The starting design is a 63-residue helical minibinder set against the Activator of Hsp90 ATPase homologue 1/2-like C-terminal domain-containing protein from Actinomycetes. All structures and binding effects here are computed, and none has been measured.

Target sequence: MTSKSDDPGLHRGSLGIGKDGSFQIHFERHFPFSPSVVWQWLVDPDKLSKWLPGSTISPLVGGQVLYDFGDEGQATGDVISLQAPTTGAGHLEHSWNWDGVPTPSIVKWEIQPTADGSRLSLNHREVPREPAREFGMGWHMILDSLQLAVSGSAVDEAWNLDEETIAYYVNDD

Starting binder: RDFRELFREFREFLEEFRENLDEGKMREFIDNLLEKSDFNGEEKEKAFRALYFIYRRFLRRLR

Here is the predicted structure of the unmutated complex.
């Protein structure tokens, strides 16, 4: 088997230069749950609160988005487009305005059905170079928290990264 | 550049002083770590950001 699923780094995101010269952050994570279950964890306020307390989203075009990270800061934005995964695939796309970063960026979540559940993709594009690596580390921890919450586990320990993972993001060109 | 030993030493510091951490003590330790390194200015800035990230995560765990 030569699958990437055997690679210890498969949970890590990649950072690259998008077509407009800004940074693009990409993650893929597997969930052993249907797309509709995973979707609820992105948009249902009761479920959202379990992995991102204080965060809210209005799941309709133009709906307000607030991701609250406590003392670390907040991201605000608006829903640009969405499609609940009622027949298979789904997506949620919204803007991202981070404290101290003057240029907004765009986050797109995509959910695809798989044989064993779902594949969740996160793409954060139009990210300025300066915050990009910190955003990458942040998304890694956010997605770890989500996976723990969906599995019914406590999420407090997700908000840390091991040394090799920090080095991966800090040293990535 | 390999930051792994830097990160390991910093985590040991944080654990050792977990009951009495403050910003000044943390910054002093980071400055000492970076002075021992062969890092250039850009590398020191990257390392500082990573170590401060580690510090903030550690504080969040203590709450």
């Amino acid at each position: 088997m030569t699958s990437k699923s055997d690679d210890p780094g498969l949970h890590r995101g990649s950072l690259g230069i998008g077509k407009d010269g800004s940074f693009q952050i990409h993650f893929e994570r597997h969930f052993p749950f249907s797309p509709s279950v995973v979707w609820q964890w992105l948009v249902d306020p009761d479920k959202l609160s379990k992995w991102l307390p204080g965060s809210t989203i209005s799941p309709l075009v133009g709906g307000q988005v607030l991701y609250d990270f406590g003392d670390e800061g907040q991201a605000t934005g608006d829903v640009i487009s969405l499609q609940a995964p009622t027949t298979g695939a789904g997506h949620l796309e919204h803007s991202w305005n981070w404290d101290g970063v003057p240029t907004p960026s765009i986050v797109k979540w995509e959910i695809q059905p798989t044989a064993d559940g779902s594949r969740l993709s996160l793409n954060h594009r139009e990210v300025p170079r300066e915050p990009a690596r910190e955003f990458g580390m942040g998304w890694h921890m956010i997605l770890d928290s989500l996976q723990l919450a969906v599995s019914g586990s406590a999420v407090d320990e997700a908000w840390n990264l091991d040394e090799e993972t920090i080095a991966y993001y800090v040293n990535d060109d | 550049r390999d930051f792994r030993e830097l990160f390991r030493e910093f985590r040991e510091f944080l654990e050792e002083f977990r009951e009495n951490l403050d910003e000044g003590k943390m910054r002093e330790f980071i400055d000492n770590l970076l002075e021992k390194s062969d890092f250039n200015g850009e590398e020191k800035e990257k390392a500082f950001r990573a170590l401060y990230f580690i510090y903030r995560r550690f504080l969040r765990r203590l709450r």

The binder meets an acidic, partly hydrophobic surface with its first and third helices. On helix 1, F3 rests on the target's V170, F7 covers E163, I166 and A167, and R11 forms a salt bridge with E163. On helix 3, F53 lies against M137, M141 and L161, I54 meets I166, R57 pairs with E72, and R61 touches N160. Throughout, residues numbered up to 63 are the binder's and higher numbers are the target's. Each design is built on the best so far, called the working design, and compared with it.

F53L shrinks the aromatic residue lying against M137, M141 and L161. The variant is predicted to bind more weakly, and the model cannot place it reliably. Leucine probably covers too little of this hydrophobic patch.

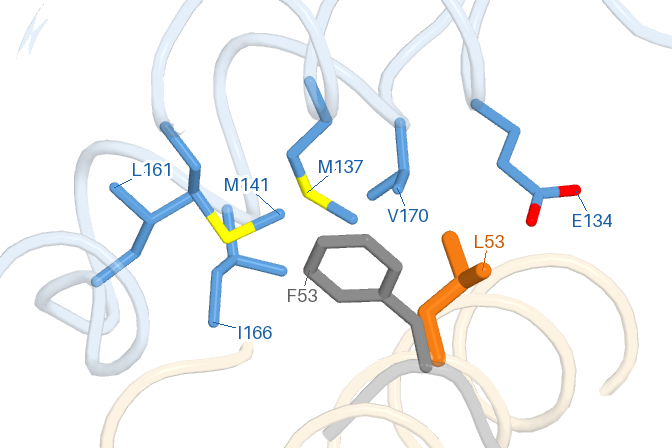
F53L near target M137, M141 and L161, with the old side chain gray, the new one orange and target residues blue. Only one of the repeated predictions is pictured each time, with dashes for its possible hydrogen bonds; the description keeps to bonds found in a majority of the models.

I54L alters the branching of the side chain touching I166. This binder is expected to engage the target less tightly, and it finds no dependable position. The two residues are the same size, so shape seems to matter here.

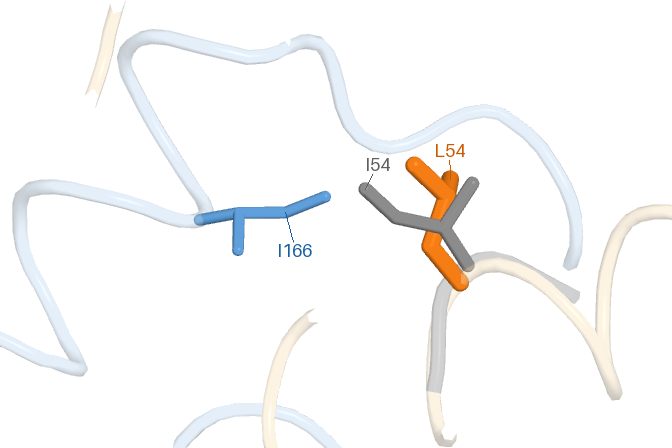
I54L beside target I166.

R11K and R57I come together, replacing the arginine paired with E163 and the one that pairs with E72 and leans on M141. In the model they make the binder much stickier, and this becomes the working design. K11 keeps the E163 salt bridge and adds a hydrogen bond to the L161 backbone. I57 gives up E72 but nestles against M141 and W159, while F53 loses touch with L161. A hydrophobic residue plausibly suits those neighbors, though neither substitution can be credited alone.

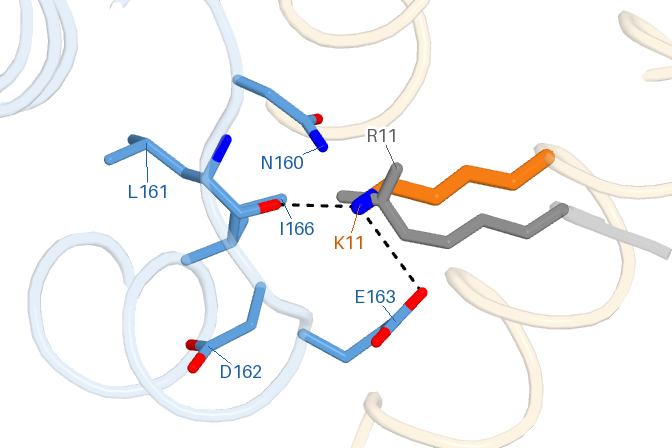
R11K with target L161, D162 and E163.

R4Q removes a charge lying over E163 and A167, while F53Y adds a hydroxyl to the ring now against E134, M137 and M141. The model suggests far lower affinity and gives no trustworthy arrangement. Burying a hydroxyl among methionines could be costly, but the glutamine may also be responsible.

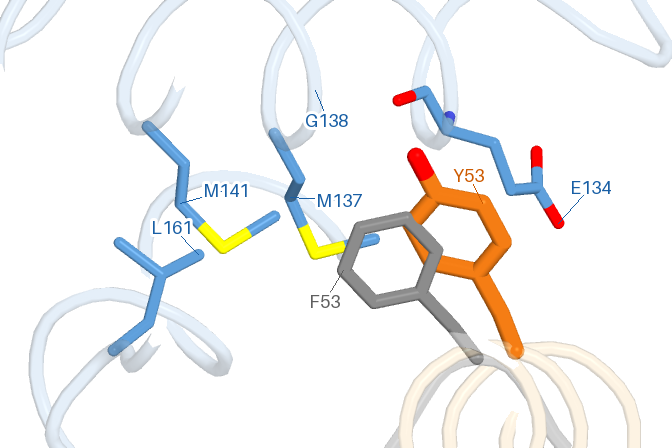
F53Y, laid onto the working design's pose, near target E134, M137 and M141.

R4H alone changes that same arginine over E163 and A167. Predicted binding is far weaker, with no settled placement. Histidine's stiff, mostly neutral ring may fit poorly here, but there are no contacts to confirm it.

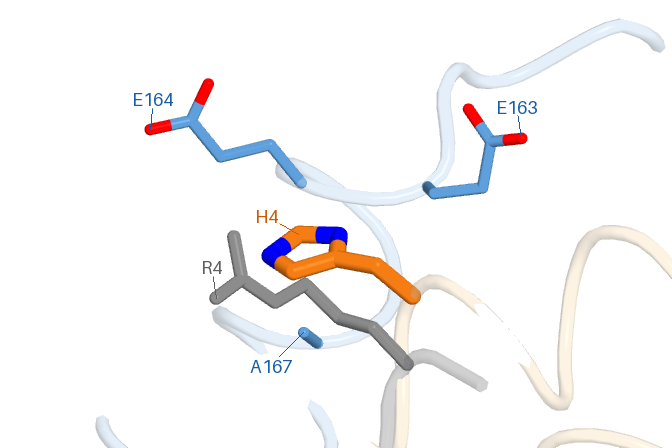
R4H beside target E163, E164 and A167.

R4N, R49H and F53W alter position 4, the central ring, and an arginine that bonds to E134 and the E130 backbone. This binder is modelled to engage far less tightly and cannot be docked convincingly. A lost salt bridge and an oversized ring are both plausible causes, as is the asparagine.

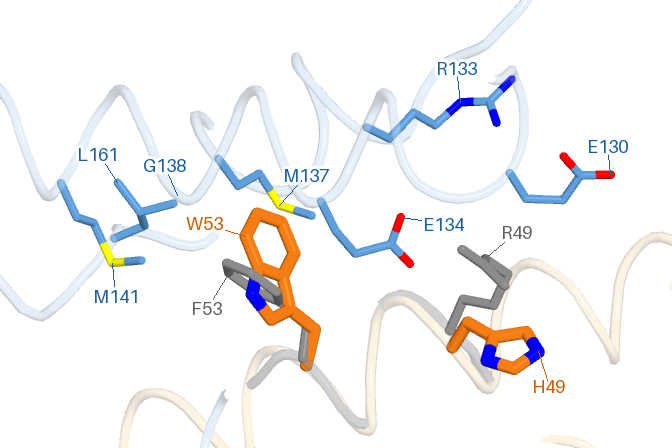
F53W and R49H, laid onto the working design's pose, near target E130, E134, M137 and M141.

R4V puts a small, branched residue in place of the arginine over E163 and A167. It makes the binder stickier in the prediction and is carried forward. V4 sits against E163 and E164, R8 gains a salt bridge to E164, and R49 settles onto E134. Position 4 evidently needs no positive charge, and a compact nonpolar group may let the helix seat better.

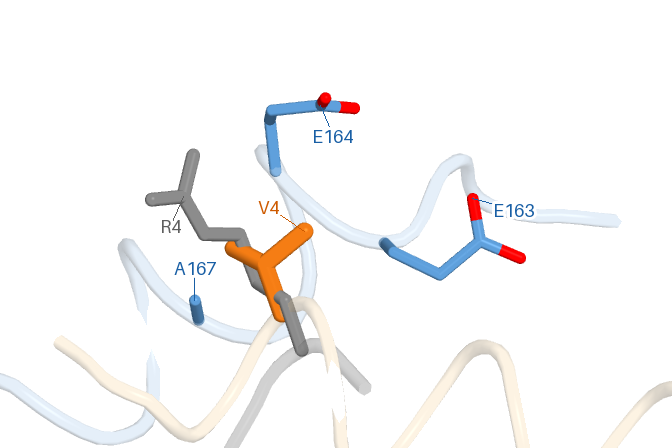
R4V beside target E163, E164 and A167.

F53L returns with I57M, changing the ring on E134, M137 and M141 and the isoleucine on M141. Computed affinity falls. L53 retains both methionines but loses E134, and M57 still reaches M141. The result agrees with F53L alone, so the methionine's own effect is unclear.

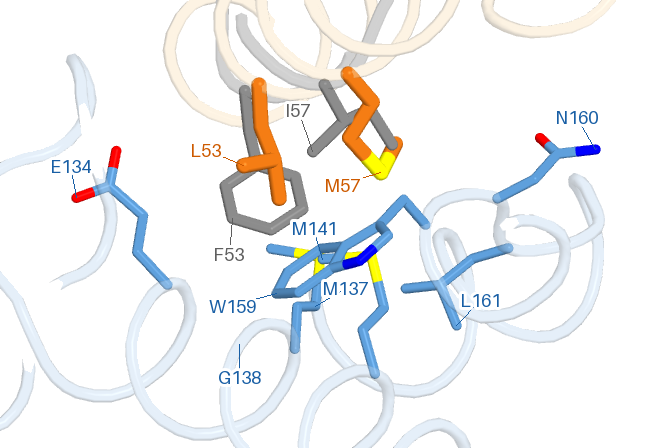
F53L and I57M around target E134, M137 and M141.

L33I changes a helix 2 residue with no lasting target contact. The variant and the working design are predicted to bind about the same. I33 also stays clear of the target, and L33 is kept.

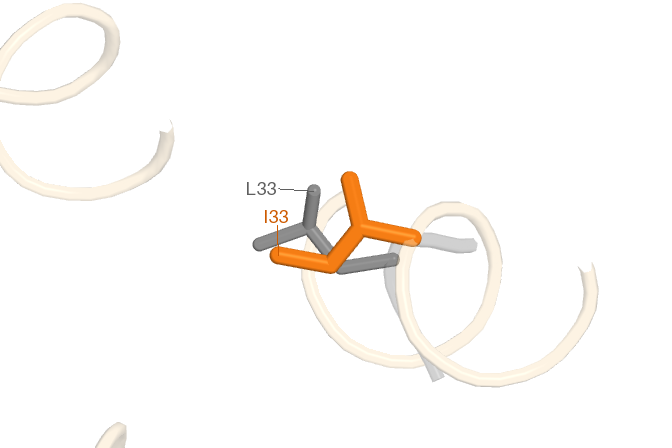
L33I, with no target residue close enough to show.

R8Y replaces the arginine that touches E163 and pairs with E164, and I57L reshapes the contact with M141. The binder is expected to engage far less tightly. Y8 keeps E163 but cannot form the salt bridge, while L57 still touches M141. Lost charge or altered branching could contribute, though the contacts hardly explain so large a drop.

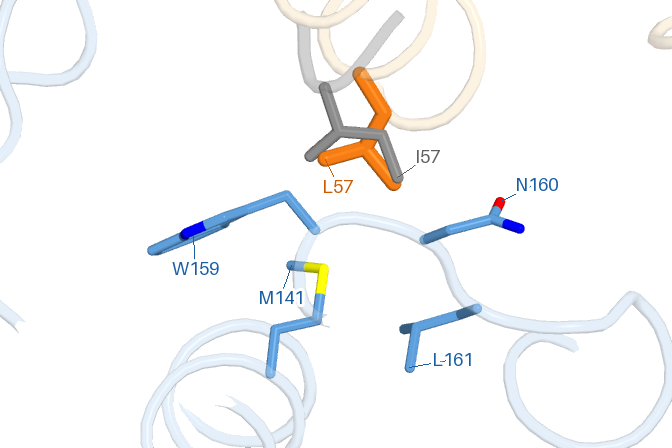
I57L near target M141, W159 and L161.

A50L enlarges a residue that only grazes I166 and V170, and R60H replaces an arginine that lies on W159 and hydrogen-bonds to the F69 backbone. The modelled binder becomes far less sticky, with no reliable pose. Leucine may crowd the interface, and histidine probably lacks arginine's reach.

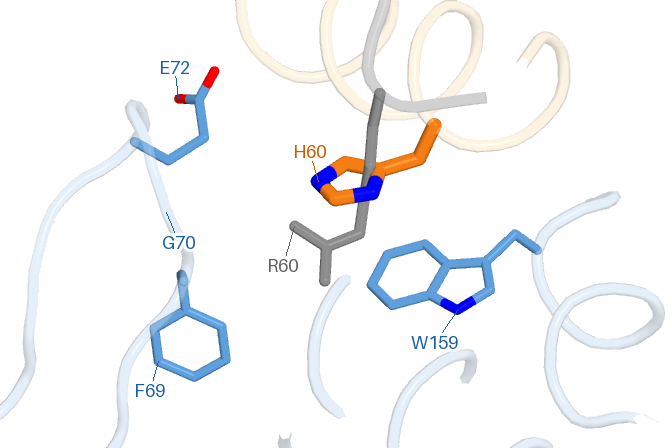
R60H near target F69, E72 and W159.

V4I, R49Q and I57Q change the residues on E163 and E164, on E130 and E134, and on M141, respectively. The model puts affinity far lower. I4 keeps valine's partners, but Q49 merely brushes R133, and Q57 trades M141 for a hydrogen bond to the L161 backbone. F7 also leaves V170. New contacts from R56 to E134 and F53 to L161 apparently cannot offset the lost anchoring and hydrophobic packing.

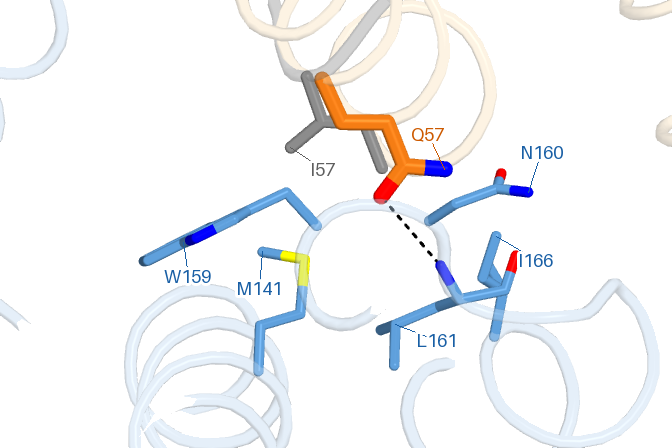
I57Q near target M141, W159 and L161.

K25L and F29E alter helix 2 away from the interface, while K46R changes a lysine that rests on V170 near the like-charged R133. The variant is predicted to bind tighter and becomes the working design. R46 lies against R133, hydrogen-bonds to the V170 backbone and forms a salt bridge with D172, although E42 now sits near that same negative charge. L25 and E29 make no steady contact. Arginine's reach and branched head offer the likeliest explanation, but indirect effects from helix 2 remain possible.

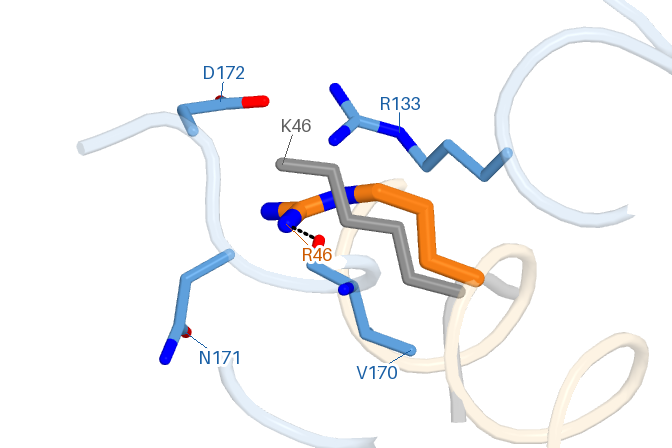
K46R among target R133, V170 and D172.

N40T changes a loop residue that makes no regular contact with the target. This binder is computed to engage about as tightly as the working design, which stays. T40 makes no contact either. The salt bridge from R8 to E164 disappears, suggesting that it is not essential.

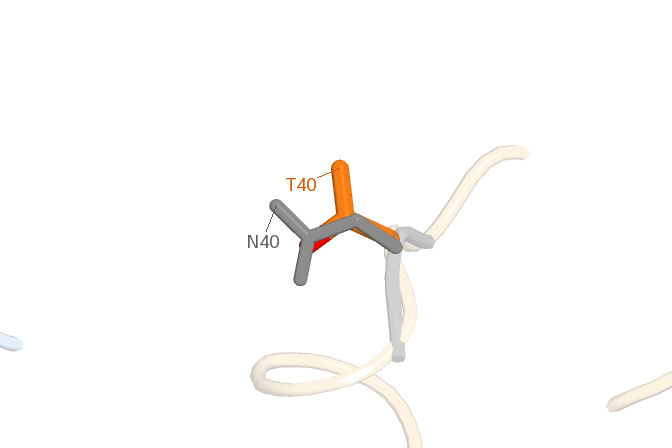
N40T, with no target residue within drawing range.

F3Y modifies the ring on V170 and N171, E19G changes a loop residue off the interface, and A50P replaces the alanine skimming E134, I166 and V170. Together they leave the modelled binder far less sticky. Y3 keeps only V170, which P50 also touches, and G19 meets nothing. R46 loses its packing on R133, and F53 loses E134. Proline may distort helix 3, though the other substitutions could share the cost.

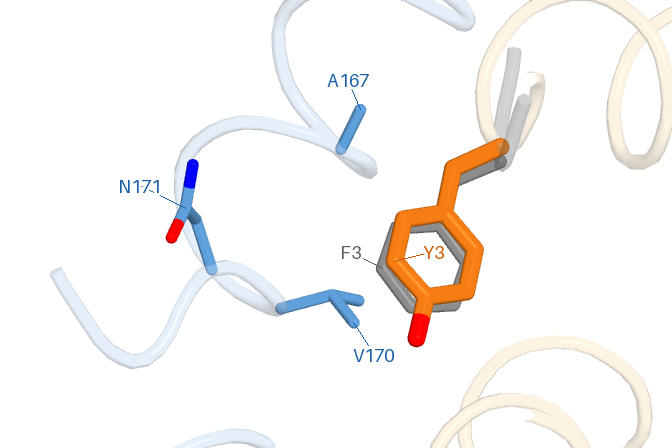
F3Y near target A167, V170 and N171.

V4R restores arginine over E163 and E164, E29R reverses a charge away from the target, and R56K replaces a hydrogen-bond donor to the D71 backbone. Predicted affinity drops. R4 keeps valine's partners, R29 stays clear, and K56 only grazes E72. R8 loses its bridge to E164, and R61 its bond to the D156 backbone. This fits the earlier preference for valine, but losing the D71 bond may matter too.

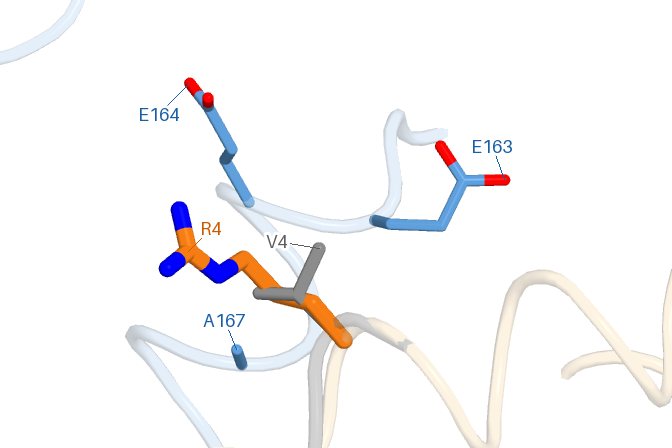
V4R beside target E163, E164 and A167.

V4I enlarges the residue on E163 and E164, R49Y replaces the arginine holding E130 and E134, and R61A truncates one that touches W159 and N160 and bonds to the D156 and W159 backbones. The variant is predicted to bind far more weakly. I4 adds A167, but neither Y49 nor A61 holds any steady contact. Losing both arginine anchors probably outweighs the extra packing and the removal of E42 from the vicinity of D172.

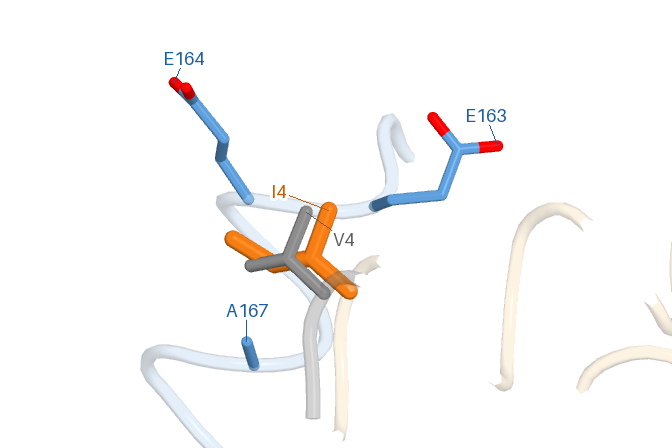
V4I beside target E163, E164 and A167.

The best design overall carries R4V, R11K, K25L, F29E, K46R and R57I. It is predicted to bind far better than the start, and its interface is modelled with confidence.

Final binder: RDFVELFREFKEFLEEFRENLDEGLMREEIDNLLEKSDFNGEEKERAFRALYFIYRIFLRRLR

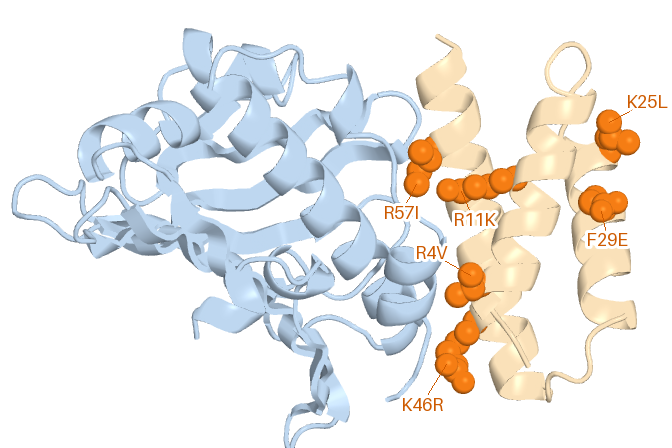
The final complex, with the target pale blue, the binder pale orange and side chains changed from the start as orange spheres.

The predictions favor a closely fitted hydrophobic center. F53 covers M137 and M141, I54 meets I166, and I57 touches M141, while F3 and F7 cover the surface around V170. Leucine fares worse at either 53 or 54, and compact valine is the best residue tried at position 4. The evidence for isoleucine at 57 and alanine at 50 comes only from combined substitutions.

Around that center, the predictions favor long, positive side chains that reach acidic groups and backbone oxygens. K11 serves E163 and L161, R46 serves D172 and V170, and R49 serves E134 and E130. R56, R60 and R61 hold the target near F69 to E72 and D156 to N160. Designs that replace these arginines at 49, 56, 60 or 61 all fare worse, though always with other changes present. Avoid stripping those anchors, resizing F53, placing histidine at 4, or putting bulk or proline at 50. The conservative changes tried at 33 and 40, away from the interface, offer no predicted gain.